The target is RSC8, a subunit of the RSC chromatin remodeling complex.

Target sequence, possibly a single domain: MVLAVAPFYDKHDPTAFDITDIWPAPQIVHPSIPERAKRYLEQAIASIHAPAGAVMLTASAVDAMLKEKGLKDGSLYSRIEAAATHHLITPEMASWAHEIRLDANDQRHSDEDASMPSEAEASKAVEFATALAQFLFVLPARVARGRAND

Starting minibinder sequence: SFEEEFAGLSEAEAKRKLREIQREAAKLLRELTRQGFTDPAGTRELVSLTAQIEVLKEKLERFKRARQ

Here is the predicted structure of the unmutated complex.
Amino acid sequence: MVLAVAPFYDKHDPTAFDITDIWPAPQIVHPSIPERAKRYLEQAIASIHAPAGAVMLTASAVDAMLKEKGLKDGSLYSRIEAAATHHLITPEMASWAHEIRLDANDQRHSDEDASMPSEAEASKAVEFATALAQFLFVLPARVARGRAND
Amino acid sequence: SFEEEFAGLSEAEAKRKLREIQREAAKLLRELTRQGFTDPAGTRELVSLTAQIEVLKEKLERFKRARQ
């Protein structure tokens, strides 16, 4: 079997795309991911050794993703809630996004009693935002292409 | 097909099933993302779960329209 998605496109479909086009490493370079969100995630990764900044950039990436889905009103909090209510993300993904939001808020408001995030915590935040990008943009594009080829 | 598999579900059952599948998809997606998508069997399962989510969303939308 060439690829897990091949059953939706026929196992040996002559129009099958290269597997590396679907899941390049890192996953944030996929063309279906909006440019602004991609740039924030790239900056977060480049800033991993300054984890507070990386978490703040990751929150900006999540916000850009939700705005790209048309959720432009209100705060990041209200955009995450709307995304869950409209079934754009799962409740678990909403929890990930809120964790990132709260961590980013802590970095903006206080240095005195807030624990600074570790590189591992910032890396986890980037990982969650990458998964959100896959769920919001990459996976729907793959499913839509399969249905269109019918 | 998933449409046939879910055809007999009531609106409440479809909502519950959607939540179950969404939870499974989120868990699998998190694990695949951590690994860098190097597990083809896991990737196939995630695509299948995503397709099921789409079918259930369409079914719930039809229930909503039927009430209008």

Nothing here comes from experiment; the structures and the effects on binding are all computational predictions.

Trial 1. Is predicted binding to the target diminished in the binder's R34M variant?

Result: Yes, it is predicted to be diminished. R34, in the binder's second helix, forms a salt bridge with target E127. Methionine is long but uncharged, and the variant has no reliable pose, which suggests that the charge pairing matters. The starting design remains the incumbent, the best design so far and the basis for the next change.

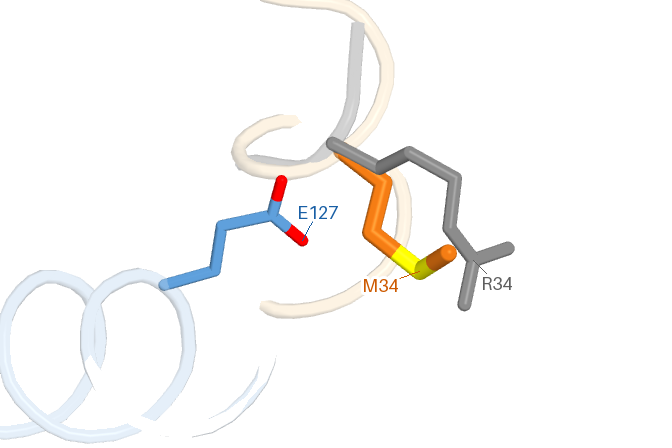
R34M beside target E127, with the old side chain in gray, the new one in orange and the target in blue. In every panel, a dashed line is a polar contact in that particular model; the text goes by what most predictions agree on, which may be fewer bonds.

Trial 2. If the incumbent acquires F37Y, which way does predicted binding move?

Result: Probably nowhere; the prediction is about level, and F37 stays. From a binder loop, F37 rests against target W23, Q27 and Q134, whereas tyrosine keeps only Q27. Contacts elsewhere come and go, with binder L18 reaching target H87 as binder K57 leaves it, so gains may offset losses.

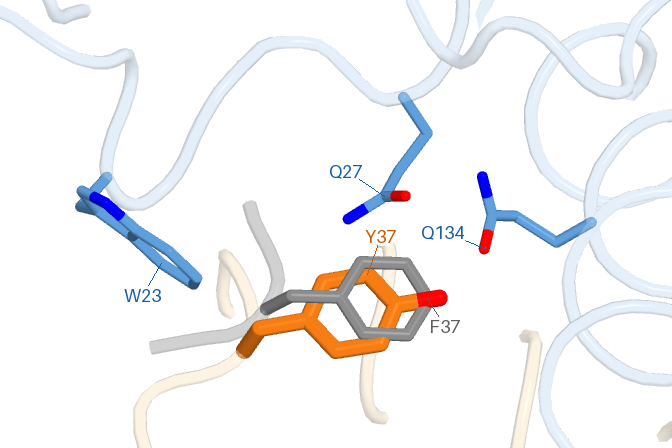
F37Y with target W23, Q27 and Q134.

Trial 3. Does R34Y raise predicted binding?

Result: It doesn't; it lowers it sharply in the model, and R34 stays. The salt bridge to target E127 is again given up, and the binder cannot be placed with confidence. Neither a flexible nor an aromatic neutral residue stands in for arginine, which points to a need for positive charge.

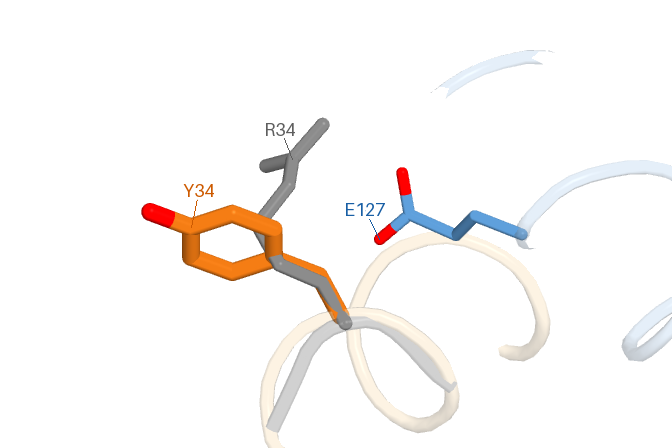
R34Y, laid onto the earlier design's pose, beside target E127.

Trial 4. How about R23K: good idea or bad idea for predicted binding?

Result: Neither, really. Predicted binding holds steady, and the change is not kept. Binder R23, in the second helix, makes a salt bridge with target E92, which the shorter lysine only grazes. This bridge seems to contribute little.

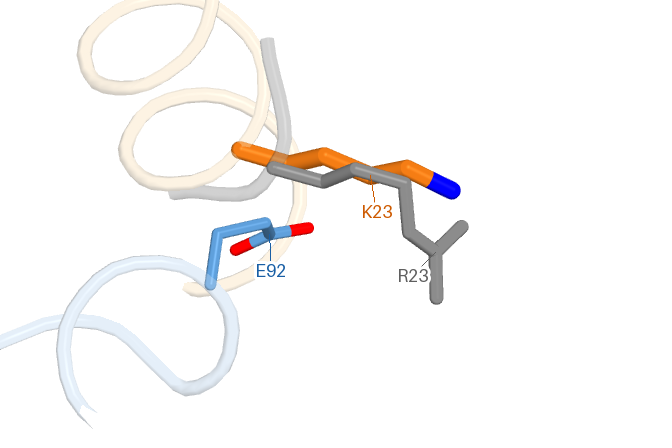
R23K beside target E92.

Trial 5. Is modelled binding diminished in the A26G variant?

Result: Yes, greatly so in the model, and the change is dropped. Binder A26 sits in the second helix against target E92 and W96. Glycine removes its methyl group and tends to loosen helices, and either effect could explain why no dependable pose emerges.

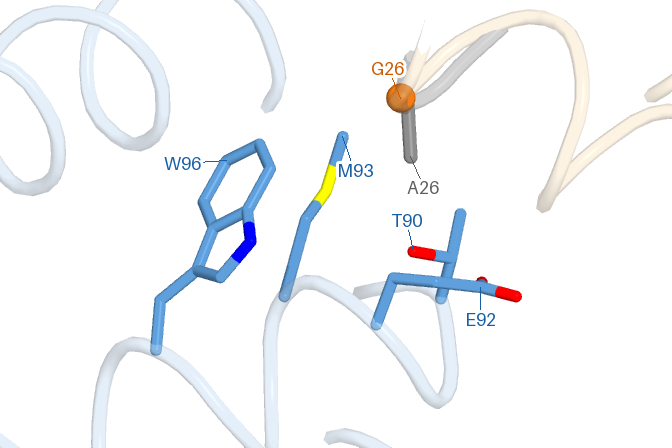
A26G, laid onto the earlier design's pose, with target T90, E92, M93 and W96.

Trial 6. Suppose the incumbent acquires T43V: where does predicted binding go?

Result: Downward, most likely, so T43 stays. This residue of the binder's third helix lies against target W23, and with valine the placement of the binder becomes uncertain. The side chains are similar in size, so the hydroxyl may matter, though the contacts don't show how.

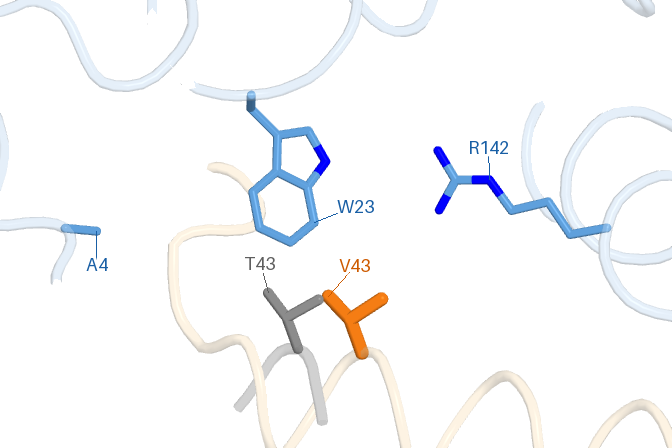
T43V with target A4, W23 and R142.

Trial 7. Does Q22K raise computed binding?

Result: It doesn't; computed binding falls steeply, and Q22 stays. In the binder's second helix, glutamine fits against target T90, while the lysine variant finds no convincing pose. A longer, charged side chain may be hard to house where a neutral amide sits.

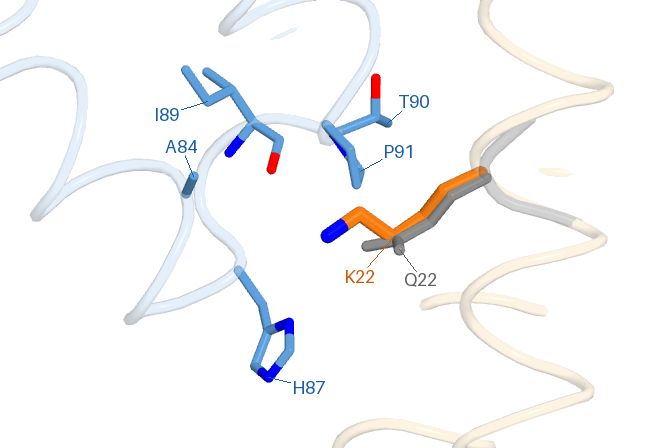
Q22K, laid onto the earlier design's pose, near target H87, I89, T90 and P91.

Trial 8. And G36Q: good idea or bad idea for predicted binding?

Result: Neither. Predicted affinity is about the same, and G36 stays. This binder loop position only brushes target Q27 as glycine and target P24 as glutamine. The pose shifts, adding contacts with target L139 and V143 and losing one with target H87, but the new side chain itself appears to have little to hold.

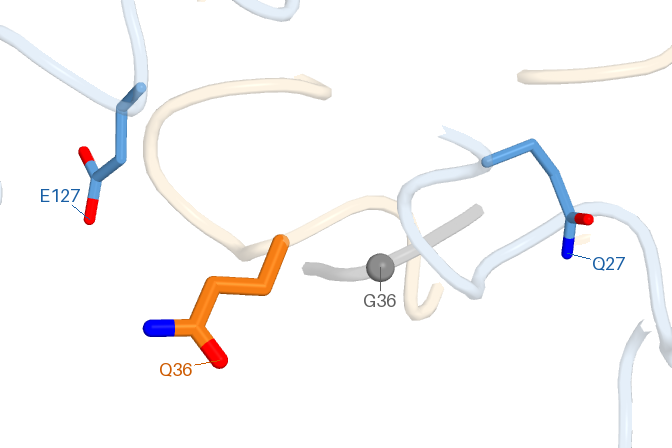
G36Q with target Q27 and E127.

Trial 9. Is predicted binding diminished in the T33V variant?

Result: No, it is predicted to be enhanced, and T33V joins the incumbent. Both residues reach from the binder's second helix to target E127, T130 and A131. Valine trades a hydroxyl for a methyl, which probably suits the nonpolar parts of that patch. The pose also shifts: binder Q22 leaves target T90 to touch F135 and hydrogen bond with the H87 backbone, binder A26 meets target M93, and binder R30 escapes the like charge of target K124.

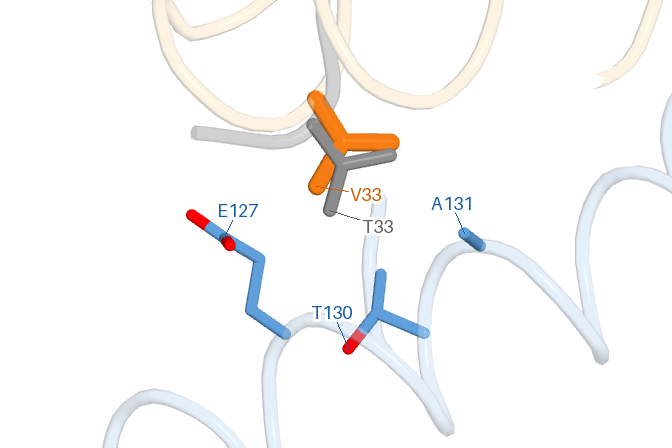
T33V with target E127, T130 and A131.

Trial 10. If the incumbent acquires Q22F, which way does modelled binding move?

Result: Far downward, the model says, so Q22 stays. Binder Q22 now touches target F135 and hydrogen bonds to the backbone of target H87. Phenylalanine cannot make that bond, and no trustworthy pose results. Taken with the lysine trial, this suggests that the site prefers a neutral polar residue of moderate size.

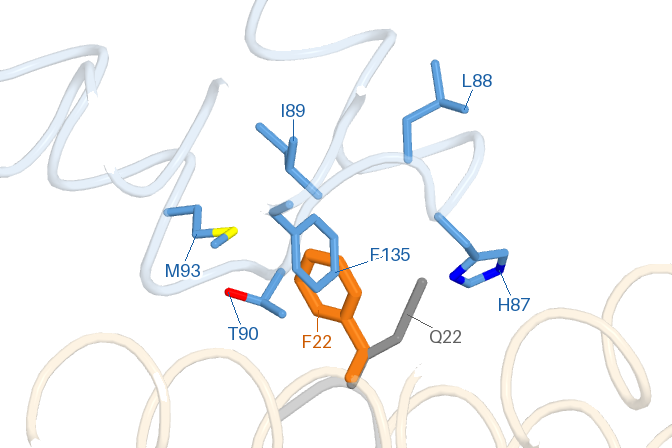
Q22F, laid onto the earlier design's pose, near target H87, T90, M93 and F135.

Trial 11. Does A26Y raise predicted binding?

Result: It does, by prediction, and A26Y is carried forward with T33V. In the incumbent, binder A26 touches only target M93, whereas tyrosine also reaches target F128, A131 and F135. The ring seems to fill a hydrophobic space that alanine leaves open, consistent with glycine's poor showing. Binder R30 also gains a salt bridge with target E127, and binder R19 meets target P91.

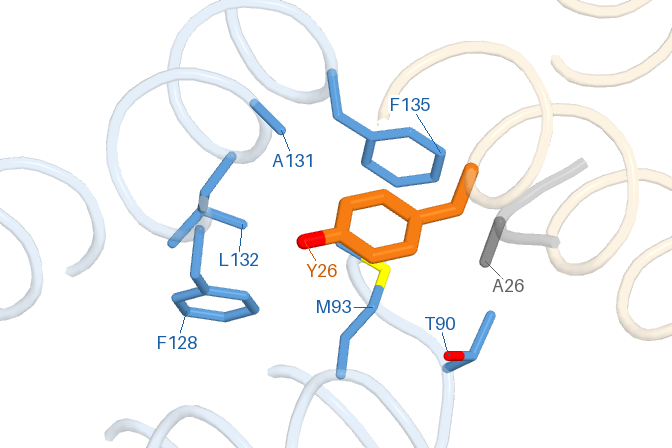
A26Y among target M93, F128, A131 and F135.

Trial 12. What about T50V: good idea or bad idea for predicted binding?

Result: Bad idea; predicted binding drops, and the change is set aside. In the binder's third helix, threonine and valine both lie against target L139 and V143, and the variant even adds a contact between binder I53 and target F135. The contacts don't explain the loss.

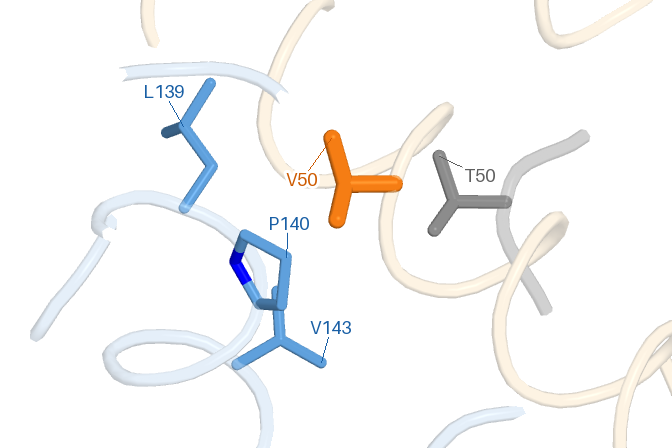
T50V with target L139, P140 and V143.

Trial 13. Is computed binding diminished in the L46K variant?

Result: Yes, computed binding is much weaker, and L46 stays. From the binder's third helix, leucine nestles against target W23 and L139. Lysine would bring a charge between these hydrophobic side chains, a plausible reason why the variant has no settled pose.

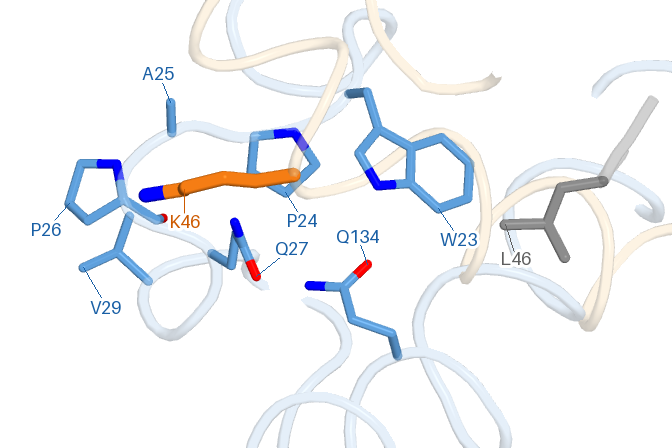
L46K, laid onto the earlier design's pose, near target W23, Q27, V29 and Q134.

Trial 14. Suppose the present incumbent acquires R23K: where does predicted binding go?

Result: Upward, most likely, and R23K joins T33V and A26Y. By now binder R23 only skims target T90 and E92, and lysine skims T90 alone. Binder Y26 loses target A131 and F135, and binder R19 loses target P91, so the contacts don't account for the gain. The same change is neutral in the starting design, a reminder that an effect can depend on the rest of the sequence.

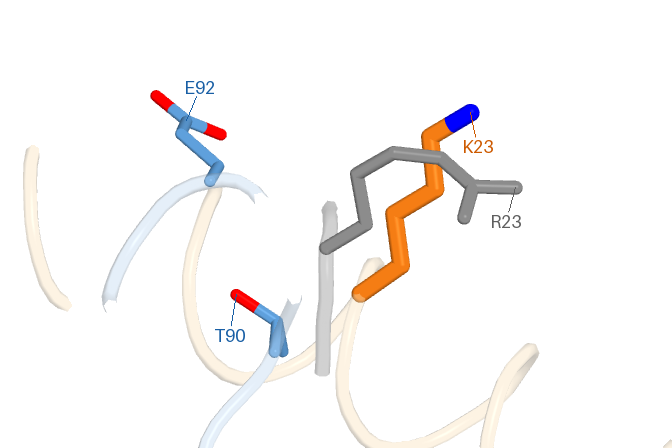
R23K with target T90 and E92.

Trial 15. Does T50R raise modelled binding?

Result: It does in the model, and T50R enters the incumbent. Arginine keeps threonine's contacts with target L139 and V143, lies along target F135 and hydrogen bonds to its backbone. The long stem probably serves as hydrophobic packing while the tip finds a polar partner. As the pose shifts, binder V47 meets target V143, binder I53 meets target F135, and binder Y26 trades target F128 for a hydrogen bond to W96. Binder Q22 lets go of target H87 and F135.

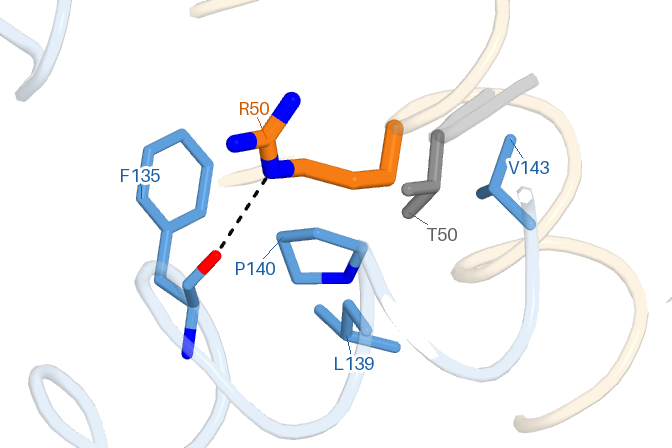
T50R with target F135, L139, P140 and V143.

Trial 16. F37Y on this incumbent: good idea or bad idea for predicted binding?

Result: Bad idea; predicted binding drops a long way, and F37 stays. Either ring in the binder loop rests on target Q27 and Q134, and tyrosine adds a hydrogen bond to Q134, so the contacts leave the drop unexplained. The extra hydroxyl helps in neither design where it is tried.

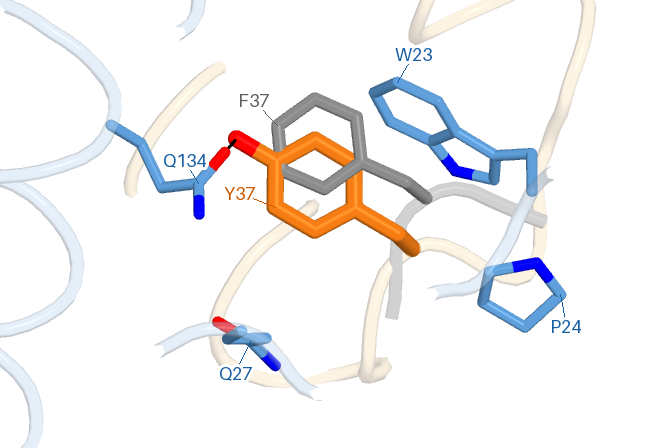
F37Y with target W23, P24, Q27 and Q134.

Trial 17. Is predicted binding diminished in the R50V variant?

Result: Yes, the predicted loss is large, and R50 stays. Valine still touches target L139 and V143 but gives up both the packing and the backbone hydrogen bond at target F135. The pose shifts, and although binder Q22 regains its bond to target H87, binder Y26 loses its bond to target W96. Valine trails both threonine and arginine here, suggesting that hydrophobic contact alone is not enough.

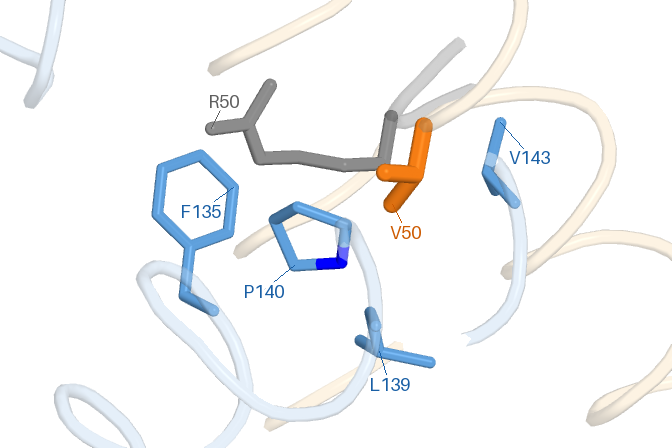
R50V with target F135, L139, P140 and V143.

Trial 18. If the incumbent acquires L18N, which way does computed binding move?

Result: Steeply downward, by computation, so L18 stays. In the binder's second helix, leucine leans on target H87. Asparagine is more polar and less suited to a helix, so lost packing or a less stable helix may be why the variant cannot be placed reliably.

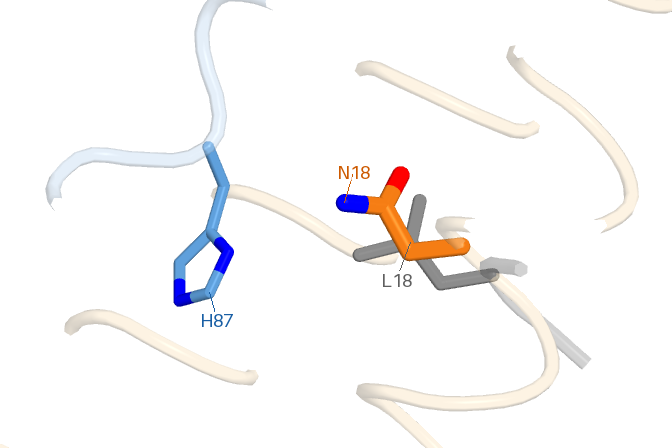
L18N beside target H87.

Trial 19. Does L60A raise predicted binding?

Result: It doesn't; predicted binding is far lower, and L60 stays. This leucine in the binder's third helix hardly reaches target H87, and alanine has no consistent target contact. So small a difference doesn't explain the loss; leucine may instead help hold the binder's own helices together.

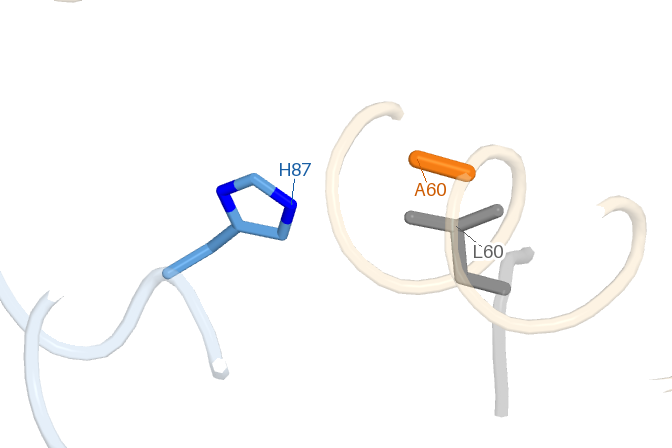
L60A beside target H87.

Which design comes out best overall?

It is the one from trial 15, which carries R23K, A26Y, T33V and T50R. It is predicted to bind far better than the starting design, and its interface is modelled with confidence.

Final sequence: SFEEEFAGLSEAEAKRKLREIQKEAYKLLRELVRQGFTDPAGTRELVSLRAQIEVLKEKLERFKRARQ

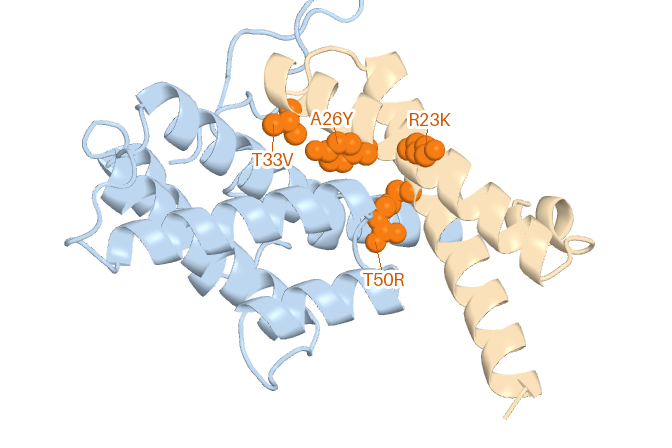
The whole final complex, with the target in pale blue, the binder in pale orange and the side chains that differ from the start as orange spheres.

What does this target want from a binder?

The predictions favor two helices covering a largely hydrophobic surface formed by target M93, F128, A131, F135, L139 and V143, secured by a few polar contacts. On the binder's second helix, they favor leucine at 18 against target H87, neutral glutamine at 22 beside target T90, and tyrosine at 26, which touches target M93 and hydrogen bonds to W96. Valine suits binder position 33, against target T130 and A131. Arginine is preferred at binder position 34, although in the final model it is binder R30 that pairs with target E127. Binder R19, L29 and R30 all make contacts but go untested.

In the binder's loop and third helix, the predictions favor phenylalanine at 37 against target Q27 and Q134, threonine at 43, leucine at 46 against target L139, and arginine at 50, long enough to cross the hydrophobic patch and bond to the backbone of target F135. Lysine at binder position 23 helps in the design that already has Y26 and V33, for no clear reason.

In the binder, the predictions argue against removing the charge at 34, putting glycine at 26, placing lysine or phenylalanine at 22, making 18 or 46 polar, and trimming L60. They also counsel care with mild-looking swaps: threonine to valine helps at 33 but hurts at 43 and 50, and tyrosine at 37 fares far worse in the final design despite its extra hydrogen bond.